User: The target is a small CPxCG-related zinc finger protein from Halobacteria: MNCPHCQTPLLRFPVADEWRPHLPEDSPGAAICPTCLTLEPDPDPPSTTPDFGEIGEPFPEGEAAVPMAVAIGLLDSLALNRAEISELFAAVEEAGTDPLLVLDRLATTGGVDSRVDLQGRRQQLEQLLE
The starting antibody Fv is: VH: EVQLVESGGGLVQPGKSLKLSCEASGFTVDGYHMHWVRQAPGRGLESVAYIRKGSDEIKYADAVKGRFTVSRDNAKNLLFLQMNILKSEDTAMYYCAREYKYLDYWGQGTMVTVSS VL: DIQMTQSPSSLPASLGDRVTINCQASQDSLADINWYQQKPGKAPKLLIYYYSYLEDGVPSRFSGSGSGRDSSFTISSLESEDIGSYYCQQNDEGLATFGPGTKLEIK

Folding the sequences together gives this model.
Amino acid sequence: MNCPHCQTPLLRFPVADEWRPHLPEDSPGAAICPTCLTLEPDPDPPSTTPDFGEIGEPFPEGEAAVPMAVAIGLLDSLALNRAEISELFAAVEEAGTDPLLVLDRLATTGGVDSRVDLQGRRQQLEQLLE
Amino acid sequence: EVQLVESGGGLVQPGKSLKLSCEASGFTVDGYHMHWVRQAPGRGLESVAYIRKGSDEIKYADAVKGRFTVSRDNAKNLLFLQMNILKSEDTAMYYCAREYKYLDYWGQGTMVTVSS
Amino acid sequence: DIQMTQSPSSLPASLGDRVTINCQASQDSLADINWYQQKPGKAPKLLIYYYSYLEDGVPSRFSGSGSGRDSSFTISSLESEDIGSYYCQQNDEGLATFGPGTKLEIK
Repeated sequence: MNCPHCQTPLLRFPVADEWRPHLPEDSPGAAICPTCLTLEPDPDPPSTTPDFGEIGEPFPEGEAAVPMAVAIGLLDSLALNRAEISELFAAVEEAGTDPLLVLDRLATTGGVDSRVDLQGRRQQLEQLLE
Repeated sequence: EVQLVESGGGLVQPGKSLKLSCEASGFTVDGYHMHWVRQAPGRGLESVAYIRKGSDEIKYADAVKGRFTVSRDNAKNLLFLQMNILKSEDTAMYYCAREYKYLDYWGQGTMVTVSS
Repeated sequence: DIQMTQSPSSLPASLGDRVTINCQASQDSLADINWYQQKPGKAPKLLIYYYSYLEDGVPSRFSGSGSGRDSSFTISSLESEDIGSYYCQQNDEGLATFGPGTKLEIK
């Protein structure tokens, strides 16, 4: 499964039942491009999570990784996904990671070339979550 | 192969009813946000109705509230638009469209003409 | 309610021309601006999302720019297959809001 924009292998991962409603067709998994951060639903995900460190050092490990990856992918449309992103960010925070700080760090990470303005989204999200 | 096919359009008299269908292929109609968008001859695009993925949250344009109803048949993978009390200003090409991040797939439309 | 404006409403142009269409939402929101092409007799097709990102398969002669309430859509060198109408669009949760459209004609 390759990124439609970058032609590189996507990071494929299973999505826990509680997050599946945030994906098209309640997809049991998803796939994220480590370069442009595009998210695709994955109906046949692997049973284990990948090394999300391929995105870059700022990307969280452990329980924060999957909800952070899904939330980043949904940033393509903040207006459509504001409630979903807020819920996913709450899960990231509960797992001990600051999701806005992750966005800040990724925006300046070499090798990441997101297809949305991460700095702009970070600013919008800071205002929304006040 | 994502495909949307609208049907059920035609010529009707004012005050009458018509039911449009949108058949989805390559995805489940319940799995995406779905829209009805219309275009009067020679005019621009106008949103008619919206139904949220996996729920019964529905929004209608003011011009059609109380007259139009959206519904789904998930077993047949169909989206419907029930149009009651039709007016001449409802004359338009009616499209269904899928939305994941934006309106990424559209049908070719079905024409509804409301005329005496 | 948010309303969208577009200028110009009609745009006659020659092959090879650079053409620009402007769009403005009536008020600020969290919504982004997208651009759709409708060729004569066809359904609309997404070209650009989030002001400036091309949908897959869209030729590189199409581009967009903008932020907030404002977006510009540009065709760098007009081709005959580009005839049609162009709509900006923005959506919050619920109904999509379309601009009035710009009719592009080859003269």
How does it sit?

Advisor: Structures and binding outcomes here are computed, and none has been tested experimentally. Numbering is sequential along each chain, with HC for heavy and LC for light. HC CDR1 and CDR2 hold the target's P24–D26 loop, while HC CDR3 reaches target D76 and L80. The LC loops cover a helical patch around target A79 and R82, and extend to R115 and R121.

User: What do HC K101→W and LC E93→T do?

Advisor: Predicted affinity falls. At HC 101 in CDR3, tryptophan packs on target L74 and D76 but gives up lysine's salt bridge to D76 and hydrogen bond to the L39 backbone. LC 93, also in CDR3, escapes the like charge of target E84 but stops touching L80. Either edit could be responsible.

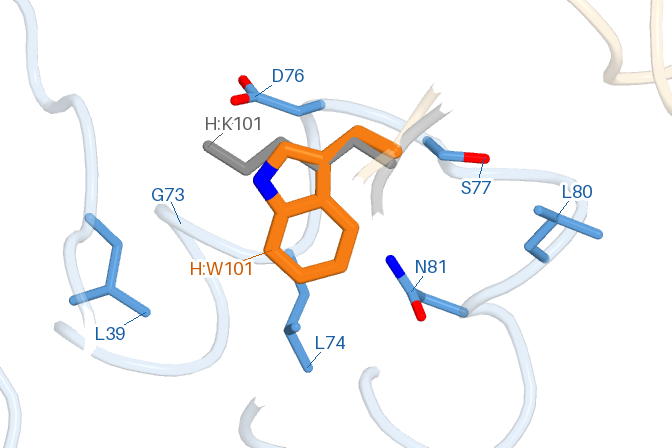
HC K101→W near target L39, L74 and D76, with the old side chain gray, the new one orange and target residues blue. Here and below, any dashes link polar atoms that lie close in one sampled model; the description keeps to bonds found in a majority of the models.

User: And HC G31→S with HC R52→P?

Advisor: Predicted affinity is far lower. In CDR1, serine loses glycine's backbone hydrogen bond with target E25. In CDR2, proline removes the salt bridge to target E84, and neighboring HC K53 lets go of P24 and D26. The hold on that loop seems to loosen.

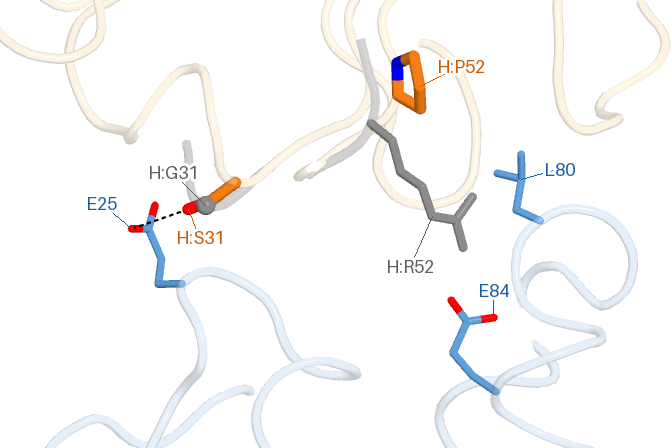
HC G31→S and R52→P with target E25, L80 and E84.

User: What about HC K101→M with LC Y53→F?

Advisor: Predicted affinity rises, and this variant becomes the parent sequence. Methionine trades lysine's polar bonds for packing against target L74, D76, S77 and N81, so a flexible, uncharged chain may suit this surface. LC F53 in CDR2 keeps its contact with target R115 but loses V116. The edits' separate effects are unknown.

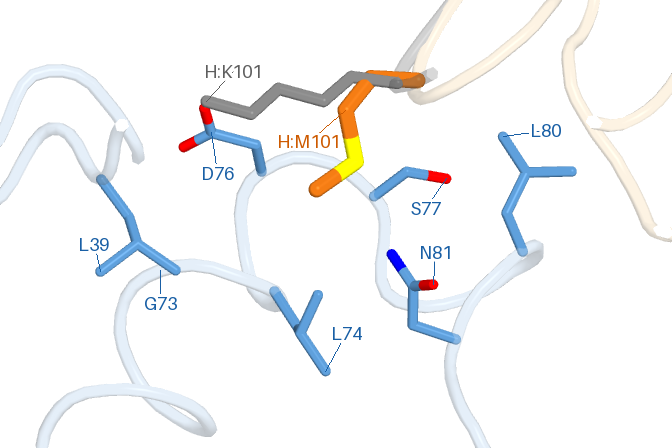
HC K101→M beside target L74, D76, S77 and N81.

User: How does HC R52→K fare?

Advisor: Predicted affinity holds steady, so the parent sequence stays. Lysine makes the same salt bridge to target E84, suggesting that either positive side chain serves.

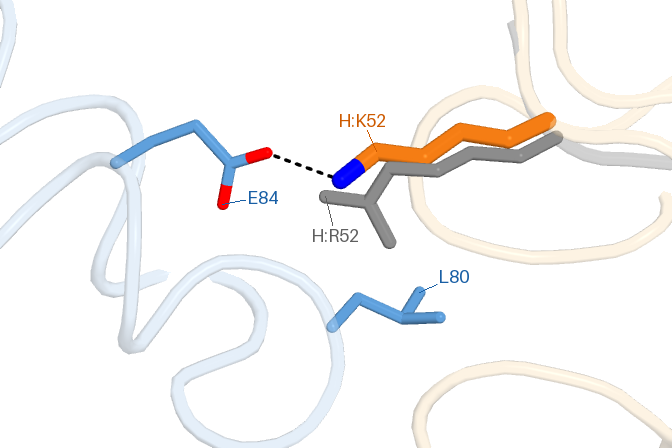
HC R52→K near target L80 and E84.

User: And HC M101→S?

Advisor: It lowers predicted affinity. Of methionine's four target partners, serine retains only D76. It is probably too short to fill the space, which supports a role for methionine's packing.

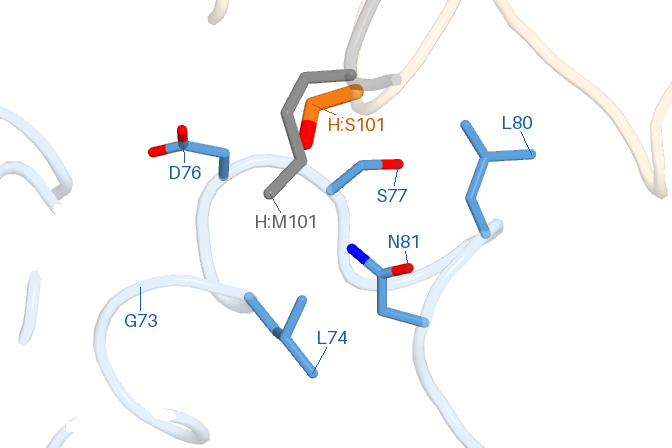
HC M101→S among target L74, D76, S77 and N81.

User: What happens with LC L30→M?

Advisor: Predicted affinity is about the same, and the edit is not kept. This CDR1 residue stays on target A79 and exchanges Q124 and L128 for L78, apparently one hydrophobic fit for another.

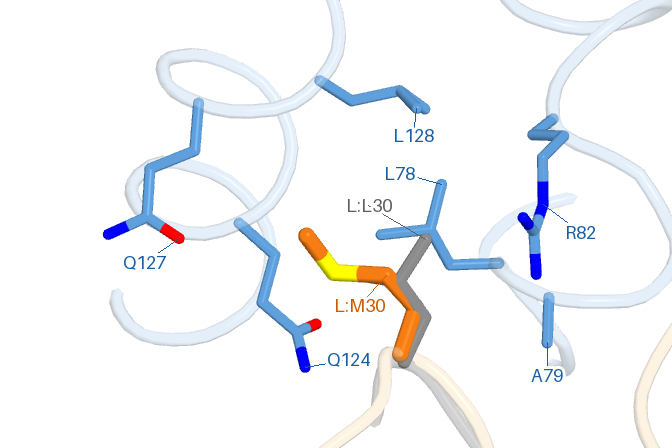
LC L30→M with target L78, A79, Q124 and L128.

User: LC D32→P together with LC Y49→K?

Advisor: Here predicted affinity falls. Proline in CDR1 rests on target S77 but cannot replace aspartate's salt bridge to R121. At framework position 49, lysine loses tyrosine's hydrogen bond to target R115 and only grazes it, perhaps because both are positive. New HC contacts with target L80 do not make up the difference.

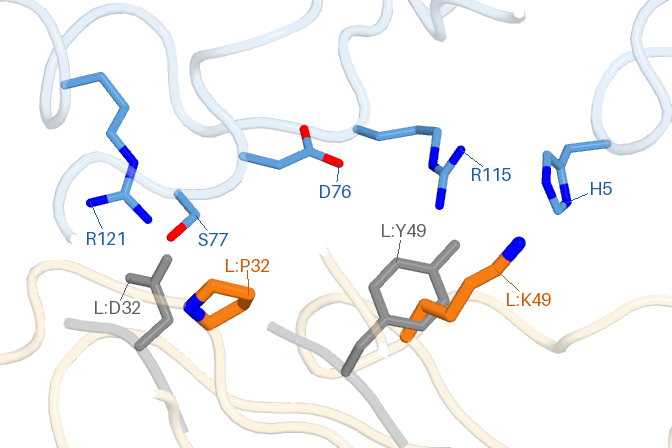
LC D32→P and Y49→K near target S77, R115 and R121.

User: What of HC Y32→N and LC D92→L?

Advisor: Predicted affinity is much lower. In the parent sequence, HC Y32 in CDR1 lies against target P24 and E25, and LC D92 in CDR3 pairs with target R82. The variant has no reliable modelled placement, so its contacts cannot explain the result or separate the edits.

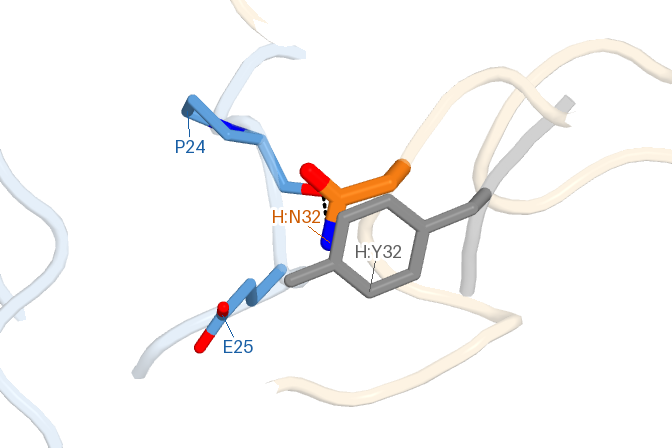
HC Y32→N with target P24 and E25.

User: And HC Y32→D with HC K53→E?

Advisor: Predicted affinity falls steeply, and the antibody docks differently. HC 32 leaves target P24 and E25 to hydrogen-bond with H5. HC 53 loses its salt bridge to target D26 and its bonds to the P21 and L23 backbone, ending up near acidic E40. The acidic E25–D26 stretch plausibly repels the added negative charges.

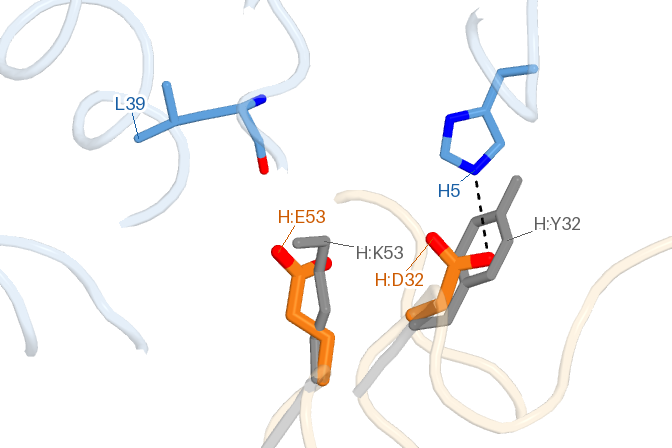
HC K53→E and Y32→D near target H5 and L39, with the old binder laid onto the new pose.

User: How about LC L30→F and LC Y50→F?

Advisor: The pair gives lower predicted affinity. LC F30 keeps target Q124 and L128 but swaps A79 for L78. LC 50 in CDR2 loses its hydroxyl and its hydrogen bond to the target's D117 backbone, shifting from V116 to D76 and S77. Either that shift or the bulkier ring at 30 could account for it.

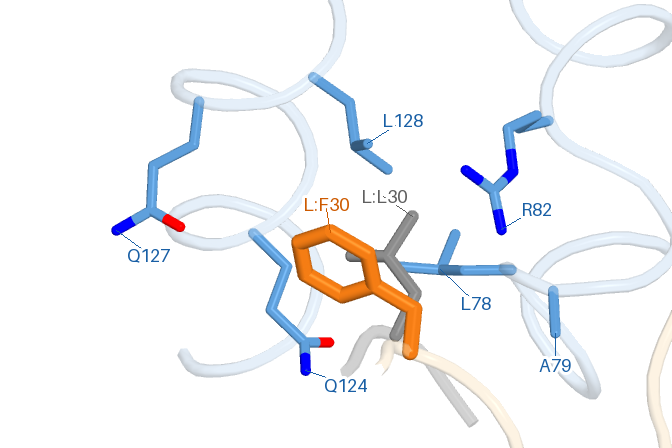
LC L30→F beside target L78, A79, Q124 and L128.

User: What does LC Y49→D do?

Advisor: Predicted affinity is higher, making this the parent sequence. A salt bridge to target R115 replaces the hydrogen bond. Charge complementarity is the likely reason, consistent with the decline when lysine was one of two edits.

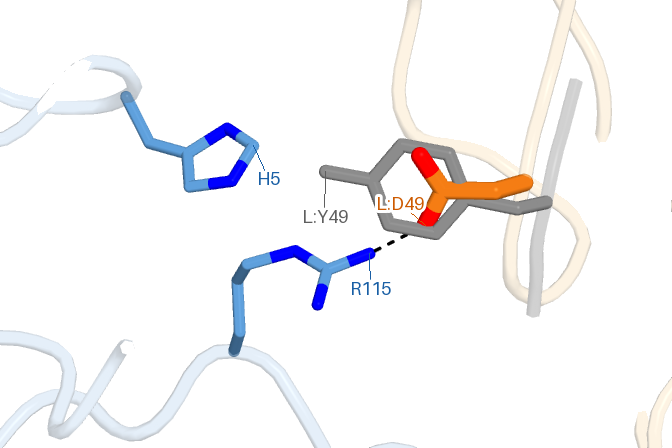
LC Y49→D near target H5 and R115.

User: And HC K53→I with LC D32→Q?

Advisor: Predicted affinity is essentially unchanged, so neither is carried forward. The salt bridges to target D26 and R121 both disappear, and the new side chains make only glancing contact. Added HC contacts with target L80 may compensate, or those bridges may contribute little.

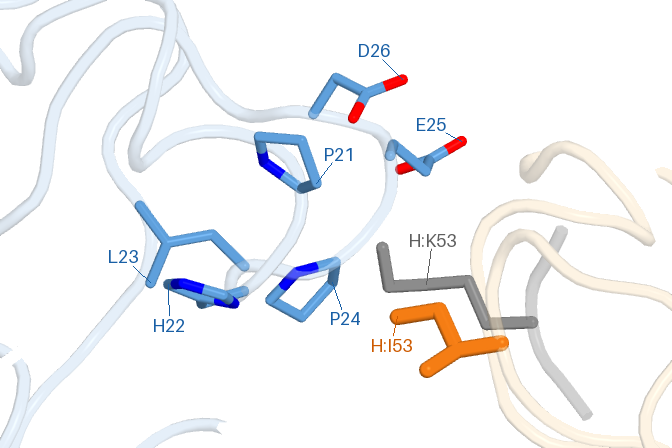
HC K53→I along target P21, L23, P24 and D26.

User: What about HC E99→V with LC F53→R?

Advisor: Predicted affinity rises, and both edits join the parent sequence. LC R53 forms a salt bridge to target D76 and still packs on R115 despite their like charges, while LC D49 loses its bridge to R115. Valine in CDR3 only brushes target L80, where glutamate packed, but removes a charge beside that hydrophobic residue. Either edit may help.

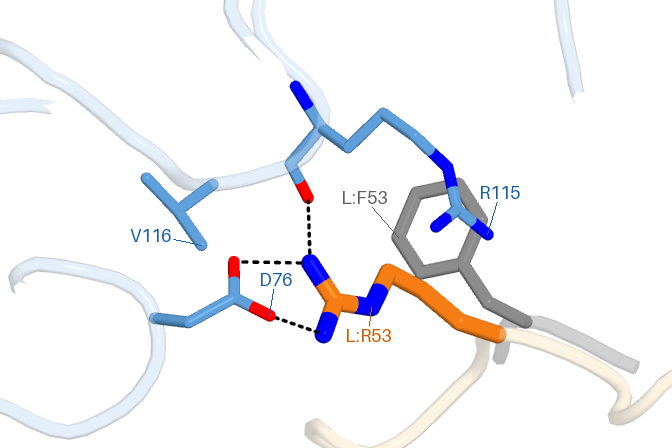
LC F53→R with target D76, R115 and V116.

User: And HC G31→D?

Advisor: Predicted affinity falls sharply. The backbone hydrogen bond to target E25 goes, as it did with serine, and aspartate sits close to acidic D26. HC T28 also loses its bonds to E25, and HC Y32 slips off P24. Glycine probably permits a close approach that a side chain disrupts.

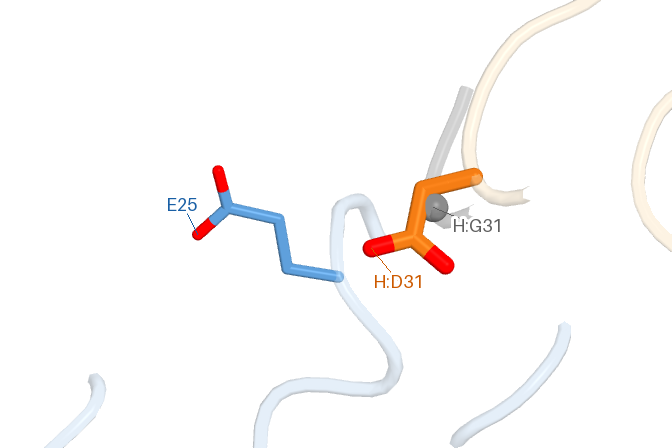
HC G31→D beside target E25.

User: Which design comes out best, and what does this target want?

Advisor: The best combines HC E99→V and K101→M with LC Y49→D and Y53→R, and its predicted affinity is far higher than at the start: VH: EVQLVESGGGLVQPGKSLKLSCEASGFTVDGYHMHWVRQAPGRGLESVAYIRKGSDEIKYADAVKGRFTVSRDNAKNLLFLQMNILKSEDTAMYYCARVYMYLDYWGQGTMVTVSS VL: DIQMTQSPSSLPASLGDRVTINCQASQDSLADINWYQQKPGKAPKLLIDYYSRLEDGVPSRFSGSGSGRDSSFTISSLESEDIGSYYCQQNDEGLATFGPGTKLEIK

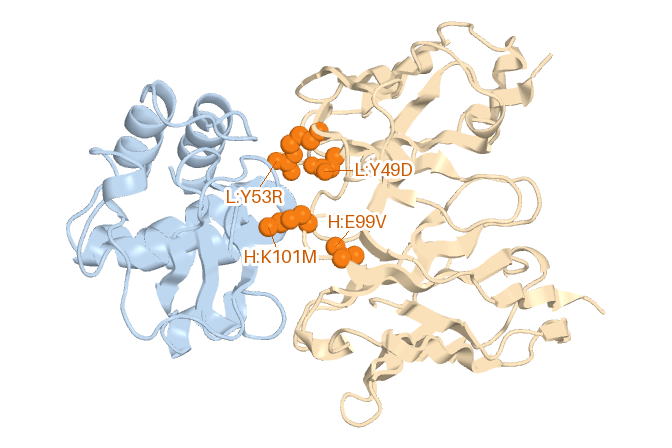
The final complex, with the target pale blue, the binder pale orange and side chains differing from the start as orange spheres.

At the target's P24–D26 loop, the predictions favor keeping HC G31, with T28 and Y32 alongside, and avoiding added acidic residues. Along the target's L74–E84 stretch, they favor a long, flexible, nonpolar side chain at HC 101 over a short one, and leucine or methionine at LC 30. The favored design also offers opposite charges: HC R52 (or lysine) for target E84, LC R53 for D76, and LC D92 and E93 for R82. Near target R115–D117, the predictions favor keeping LC Y50 and placing aspartate at LC 49, though its salt bridge does not persist. Both variants introducing proline have lower predicted affinity, but each carries another edit, so that caution is tentative.